Researcher: The target is the Arm DNA-binding domain-containing protein from Neisseria: MKLNERQIKNAIPSEKPFKLNDGKGLYLYINRNGGKLWRFDFSYNGKRKTLSIGKYPTVSLVEARQAAENARCLLVSPPYFYTTICI

The starting nanobody, numbered sequentially along its chain, is: QVQLQESGGGLVQAGGSLRLSCAVSGSGHHIIPVDWYRQAPGKQRELVASLFLNVIIRYADSVKGRFTITRDNAKNTVYLQMNSLKPEDTAVYYCHAFAVDLDADDFEKHYWGQGTQVTVSS

Structure prediction before any mutation:
Amino acid sequence: MKLNERQIKNAIPSEKPFKLNDGKGLYLYINRNGGKLWRFDFSYNGKRKTLSIGKYPTVSLVEARQAAENARCLLVSPPYFYTTICI
Amino acid sequence: QVQLQESGGGLVQAGGSLRLSCAVSGSGHHIIPVDWYRQAPGKQRELVASLFLNVIIRYADSVKGRFTITRDNAKNTVYLQMNSLKPEDTAVYYCHAFAVDLDADDFEKHYWGQGTQVTVSS
């Protein structure tokens, strides 16, 4: 189930960092200090990797979803800077 | 390995315009957000404009509305269009790339260009 703005705004920090999943590797990481960080997890050649996208609310939910989609597209693309096939 | 080459700096009168270019080259499997930073004499390097994953665009408050970051995918080049220039915009401008080499163990890398001088006279 994808996140909504209510879930994000109501997320309260806890003693241990935790994450709220949006699906397809995108999640909001909630640190102990209340920082809300968009991250994108993926696998490449059997290794788990994490791409940092940015901080909520500076990076909105809509922007984070689009950034994750662009990252997924680039992972299957030729080794060029921001290929035109990833719109 | 990623290489960055800035160009387009120079001397311009206040109120004028310049377009900086950052040509990006390098090996494959990179996801490369490109930013512009600047450093005026005696000051710390500051973020001017950021373009991340072709969707997240941020500007420093001091340049918002005057500067525009854009990308030309065919040329692997990121531009900074600087309009309504002021003497306080005088600085060395640096292009910065965050690159991802998916085959490397240390897969997140940061690259800087050598900088291009922008001087705005009053």

Modeller: Every effect described here rests on a computed assessment of a predicted interface, so neither structures nor outcomes are measured.

Researcher: What happens on changing the binder's histidine 30 to tryptophan in CDR1 and arginine 58 to histidine in CDR2?

Modeller: The variant ranks about the same, so the start remains the parent sequence. Trp30 grazes the target's Tyr80 and His58 rests on its Thr58, but the start has no reliable pose for comparison.

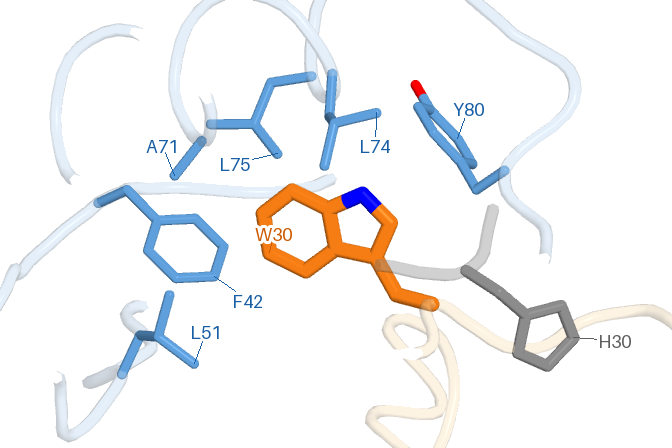
Histidine 30 to tryptophan with target Leu74, Leu75 and Tyr80, showing the old side chain in gray, the new in orange and target residues in blue. Dashes in these pictures mark polar contacts in a single prediction; only those that persist from model to model count as bonds in the text.

Researcher: And proline 33 to lysine, in CDR1?

Modeller: It ranks far better and becomes the parent sequence. Lys33 has no stable target contact, so the effect is probably indirect. Proline restricts the backbone and lacks an amide hydrogen, and removing it may let the loop adopt a shape that docks.

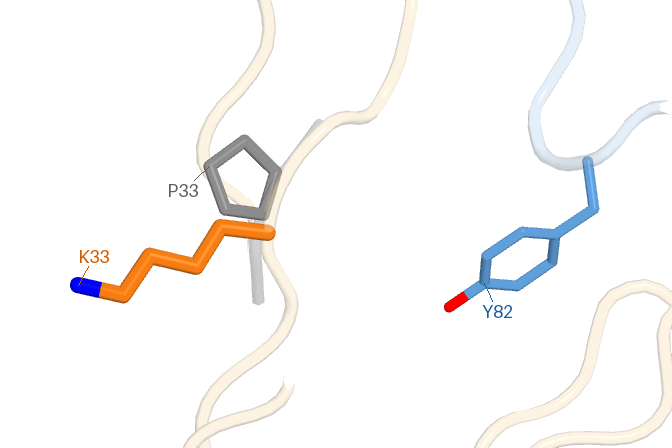
Proline 33 to lysine, with target Tyr82.

Researcher: What about glycine 28 to proline in CDR1, with leucine 51 to phenylalanine in CDR2?

Modeller: The ranking hardly moves, and neither is kept. Pro28 packs against the target's Pro79, which glycine only brushed, while Phe51 loses leucine's faint contact with target Tyr82. The binder's Phe98 also meets target Leu51, with no net benefit.

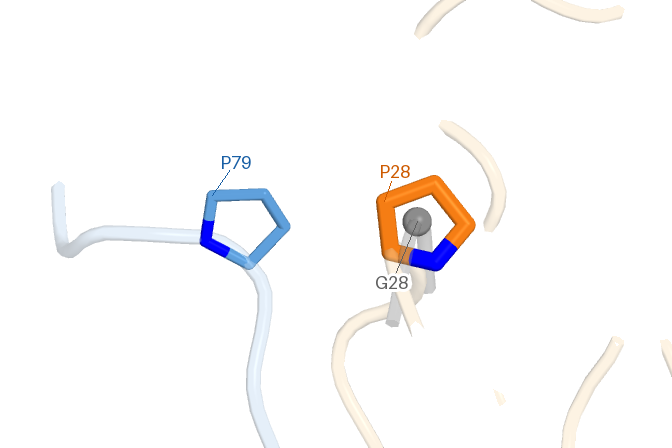
Glycine 28 to proline, with target Pro79.

Researcher: Suppose we change leucine 53 to valine in CDR2 and leucine 102 to valine in CDR3.

Modeller: That ranks worse. Val53 keeps its contacts with the target's helix at Ala67, Asn70 and Ala71. Val102 still meets target Phe42 and Tyr44 but no longer reaches Leu75, and the binder's Asp103 loses its hydrogen bond to Tyr44. Shortening residue 102 may be the cost, though the replacements are not separated.

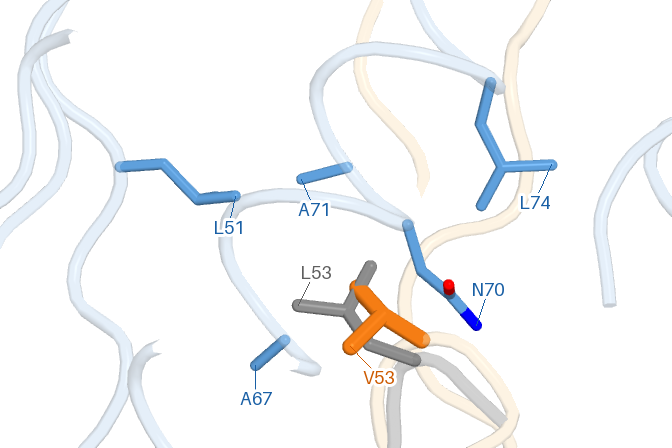
Leucine 53 to valine, with target Ala67, Asn70 and Ala71.

Researcher: How does isoleucine 32 to proline in CDR1 fare with isoleucine 56 to alanine in CDR2?

Modeller: Far worse, and the pose becomes unreliable. In the parent sequence, Ile32 lies against target Leu51 and Ile56 against target Val59. Proline could distort CDR1 and alanine removes hydrophobic surface, so either might be responsible.

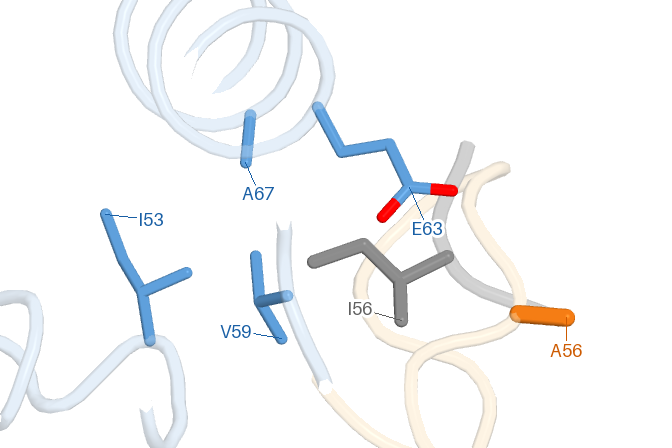
Isoleucine 56 to alanine, with target Ile53, Val59, Glu63 and Ala67.

Researcher: And phenylalanine 52 to leucine with leucine 53 to isoleucine, both in CDR2?

Modeller: This pair ranks worse. Leu52 still meets the target's Ile53, and the binder's new Ile53 stays on the helix. However, binder Val55 leaves target Ala67, and Ile56 trades target Val59 for Glu63. The altered shapes may shift the loop off its hydrophobic partners.

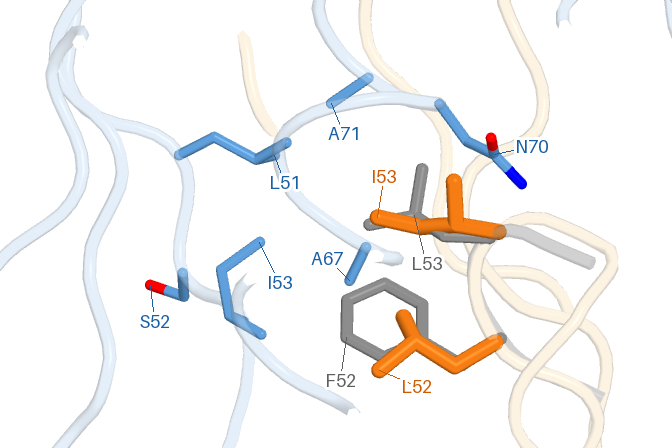
Leucine 53 to isoleucine and phenylalanine 52 to leucine, with target Ile53, Ala67, Asn70 and Ala71.

Researcher: What does isoleucine 56 to valine do alone?

Modeller: It ranks worse. Valine, one carbon smaller, still touches target Val59 but may fill the space less well. In CDR3, the binder's Phe107 loses target Phe42 while Ala104 gains a backbone hydrogen bond to target Lys49, suggesting a wider adjustment.

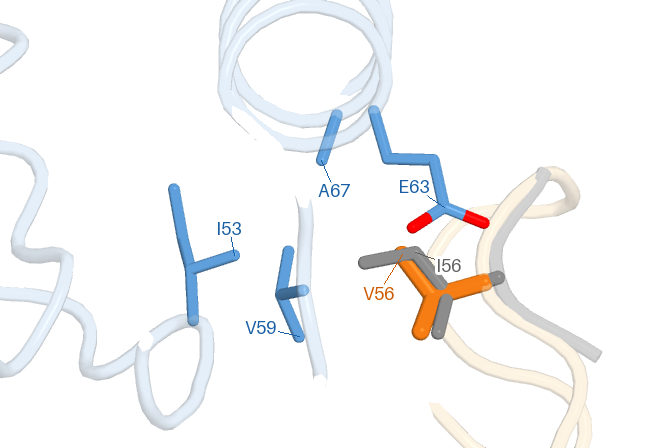
Isoleucine 56 to valine, with target Ile53, Val59, Glu63 and Ala67.

Researcher: With Lys33 in place, what about histidine 30 to tryptophan and arginine 58 to lysine?

Modeller: The variant ranks worse. His30 hydrogen-bonds to the backbone of target Leu74 and lies against Leu75 and Pro79, whereas Trp30 only packs, against Leu74 and Pro79. Arg58 hydrogen-bonds to the backbone of target Thr58 and forms a salt bridge with Glu63, while Lys58 merely grazes Thr58. Lysine keeps the charge but lacks arginine's broad bonding group. Either loss could matter.

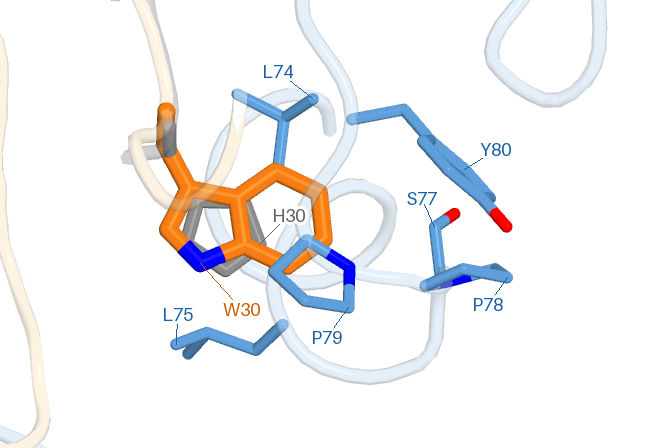
Histidine 30 to tryptophan, with target Leu74, Leu75 and Pro79.

Researcher: In CDR3, what comes of alanine 104 to leucine with phenylalanine 107 to tryptophan?

Modeller: Together they rank better, and both enter the parent sequence. Trp107 keeps phenylalanine's contacts with target Phe42 and Lys49 and extends along the strand to Thr50 and Leu51. Leu104 makes a backbone hydrogen bond to Lys49, which alanine barely reached. The binder's Leu102 also meets Lys49, and Asp105 forms a salt bridge with target Lys47. The pair seems to seat the loop more fully.

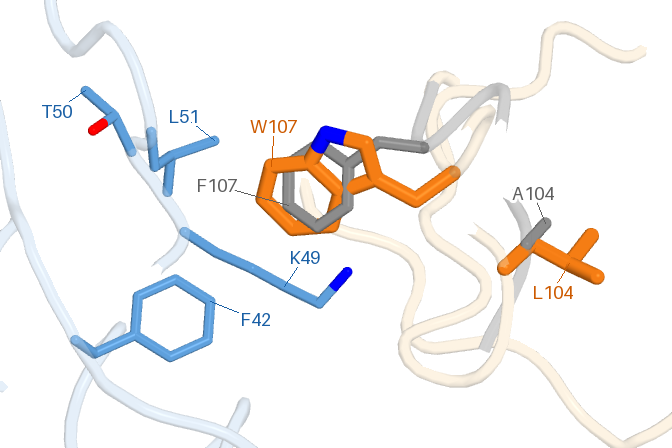
Phenylalanine 107 to tryptophan and alanine 104 to leucine, with target Phe42, Lys49, Thr50 and Leu51.

Researcher: And histidine 29 to glutamine in CDR1, with phenylalanine 52 to methionine?

Modeller: This ranks better, and both are carried forward. Gln29 brushes target Tyr80 as well as Pro79, and Met52 takes over the contact with target Ile53. Binder Phe98 gains target Leu51, while Leu102 stops packing against Lys49. Flexible methionine may fit more comfortably, but the contacts do not clearly explain the gain.

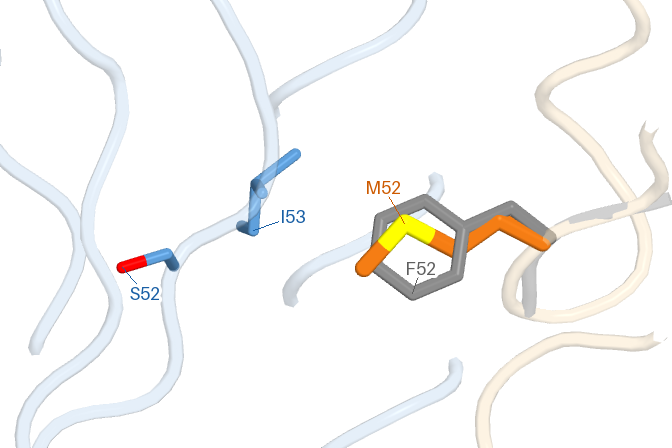
Phenylalanine 52 to methionine, with target Ser52 and Ile53.

Researcher: What about leucine 53 to phenylalanine?

Modeller: It ranks worse. The ring keeps target Ala67, Ala71 and the backbone hydrogen bond to Asn70, but no longer packs against Asn70. It reaches target Leu51, which the binder's Ile32 then loses, so the extra bulk may displace a useful neighbour.

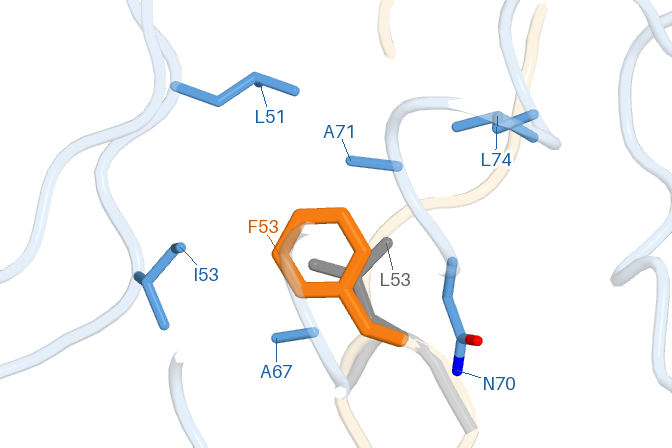
Leucine 53 to phenylalanine, with target Leu51, Ala67, Asn70 and Ala71.

Researcher: And valine 34 to proline, in CDR1?

Modeller: The ranking is essentially unchanged, and valine stays. Val34 only skims target Tyr82 and Pro34 has no lasting contact, so there is apparently little to lose.

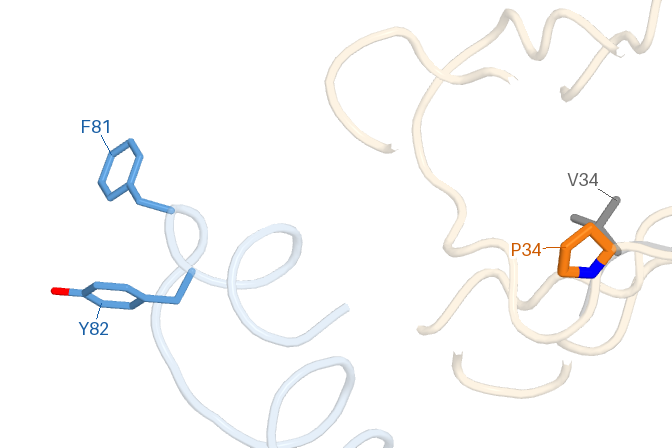
Valine 34 to proline, with target Phe81 and Tyr82.

Researcher: How about leucine 102 to aspartate with aspartate 103 to serine?

Modeller: That ranks far worse. Leu102 sits against target Phe42, Tyr44 and Leu75. Asp102 keeps only Tyr44 of these, hydrogen-bonding to it and to Asn45, while Ser103 loses aspartate's bond to Tyr44. The loop's backbone bonds to target Lys49 disappear, as do binder Arg58's polar contacts. A charge probably suits this hydrophobic patch poorly, though both replacements may contribute.

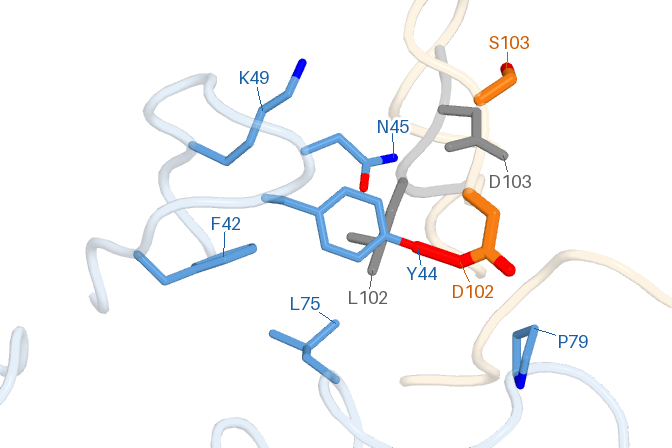
Leucine 102 to aspartate and aspartate 103 to serine, with target Phe42, Tyr44, Asn45, Lys49 and Leu75.

Researcher: What follows from isoleucine 32 to tyrosine with methionine 52 to leucine?

Modeller: The variant ranks far worse. Both positions keep their target partners, Leu51 and Ile53 respectively. Yet binder His30 loses target Leu75, Phe98 loses target Leu51, and Leu102 trades its backbone bond to Lys49 for packing. Tyrosine may crowd the site, but Leu52 has also appeared in another poorer variant, so the cause is uncertain.

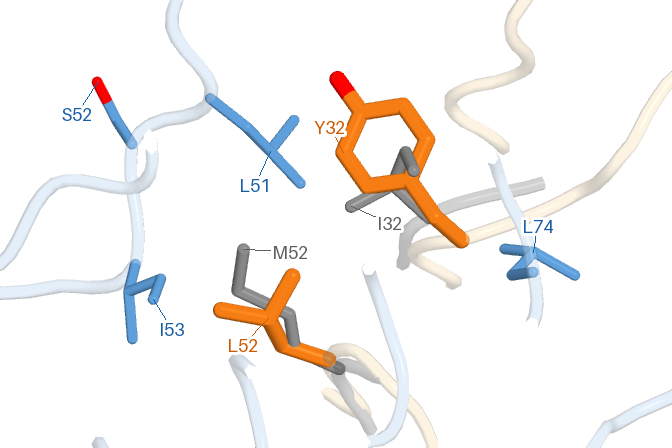
Isoleucine 32 to tyrosine and methionine 52 to leucine, with target Leu51, Ser52, Ile53 and Leu74.

Researcher: And leucine 53 to phenylalanine together with glutamate 108 to glutamine in CDR3?

Modeller: It ranks worse, as phenylalanine did alone. The ring reaches target Leu51 and Ile53, and binder Ile32 again loses Leu51. Binder residues 102 and 104 also lose their backbone bonds to Lys49. Gln108, like glutamate, only skirts the target near Thr50, and removing the charge does not rescue the variant.

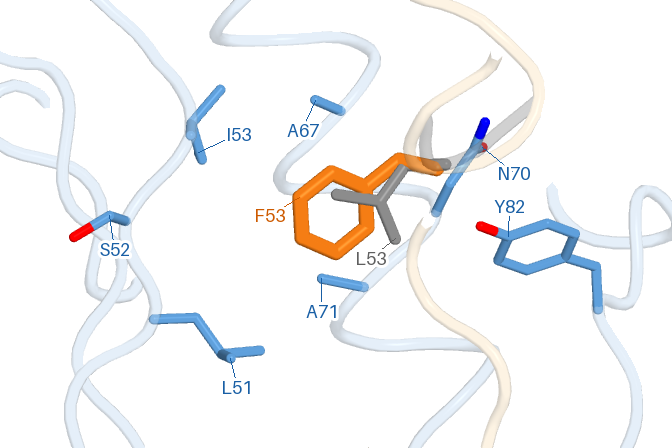
Leucine 53 to phenylalanine, with target Leu51, Ile53, Ala67, Asn70 and Ala71.

Researcher: What about phenylalanine 98 to tryptophan, in CDR3?

Modeller: It ranks level with the parent sequence and is not adopted. Either ring lies against target Leu51, and the larger one finds no new partner.

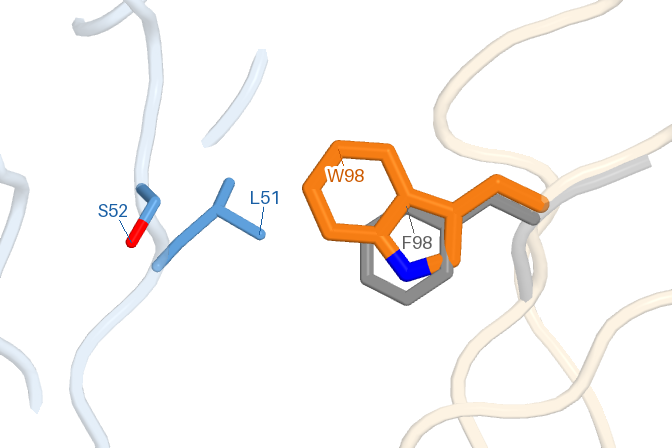
Phenylalanine 98 to tryptophan, with target Leu51 and Ser52.

Researcher: Which design comes out best overall?

Modeller: The one carrying Gln29, Lys33, Met52, Leu104 and Trp107. It ranks far better than the start and has a confidently predicted interface: QVQLQESGGGLVQAGGSLRLSCAVSGSGQHIIKVDWYRQAPGKQRELVASLMLNVIIRYADSVKGRFTITRDNAKNTVYLQMNSLKPEDTAVYYCHAFAVDLDLDDWEKHYWGQGTQVTVSS

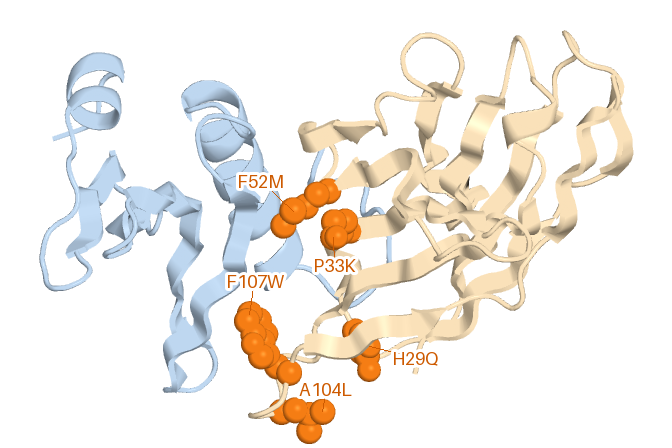
The final complex, with the target in pale blue, the binder in pale orange and side chains that differ from the start as orange spheres.

Researcher: What does this target want from a binder?

Modeller: The predictions favor well-fitted hydrophobic side chains, starting in CDR2 with Leu53 on the target's Ala67 and Ala71, Ile56 on its Val59 and Met52 on its Ile53. Binder Ile32, Phe98 and Trp107 share target Leu51, and Leu102 covers target Phe42, Tyr44 and Leu75. Binder Val24, Ile31 and Asn76 meet target Phe81, and Arg71 meets Tyr82.

Polar contacts accompany this packing. Binder His30 bonds to the target's Leu74 backbone, Arg58 to Thr58 and Glu63, Asp103 to Tyr44 and Asp105 to Lys47, while residues 102 and 104 make backbone bonds to Lys49.

Single replacements favor lysine over proline at binder position 33, and argue against phenylalanine at 53 or valine at 56. Paired replacements, less conclusively, argue against shrinking or charging 102, proline or tyrosine at 32, leucine at 52, and giving up the hydrogen bonds of His30 and Arg58.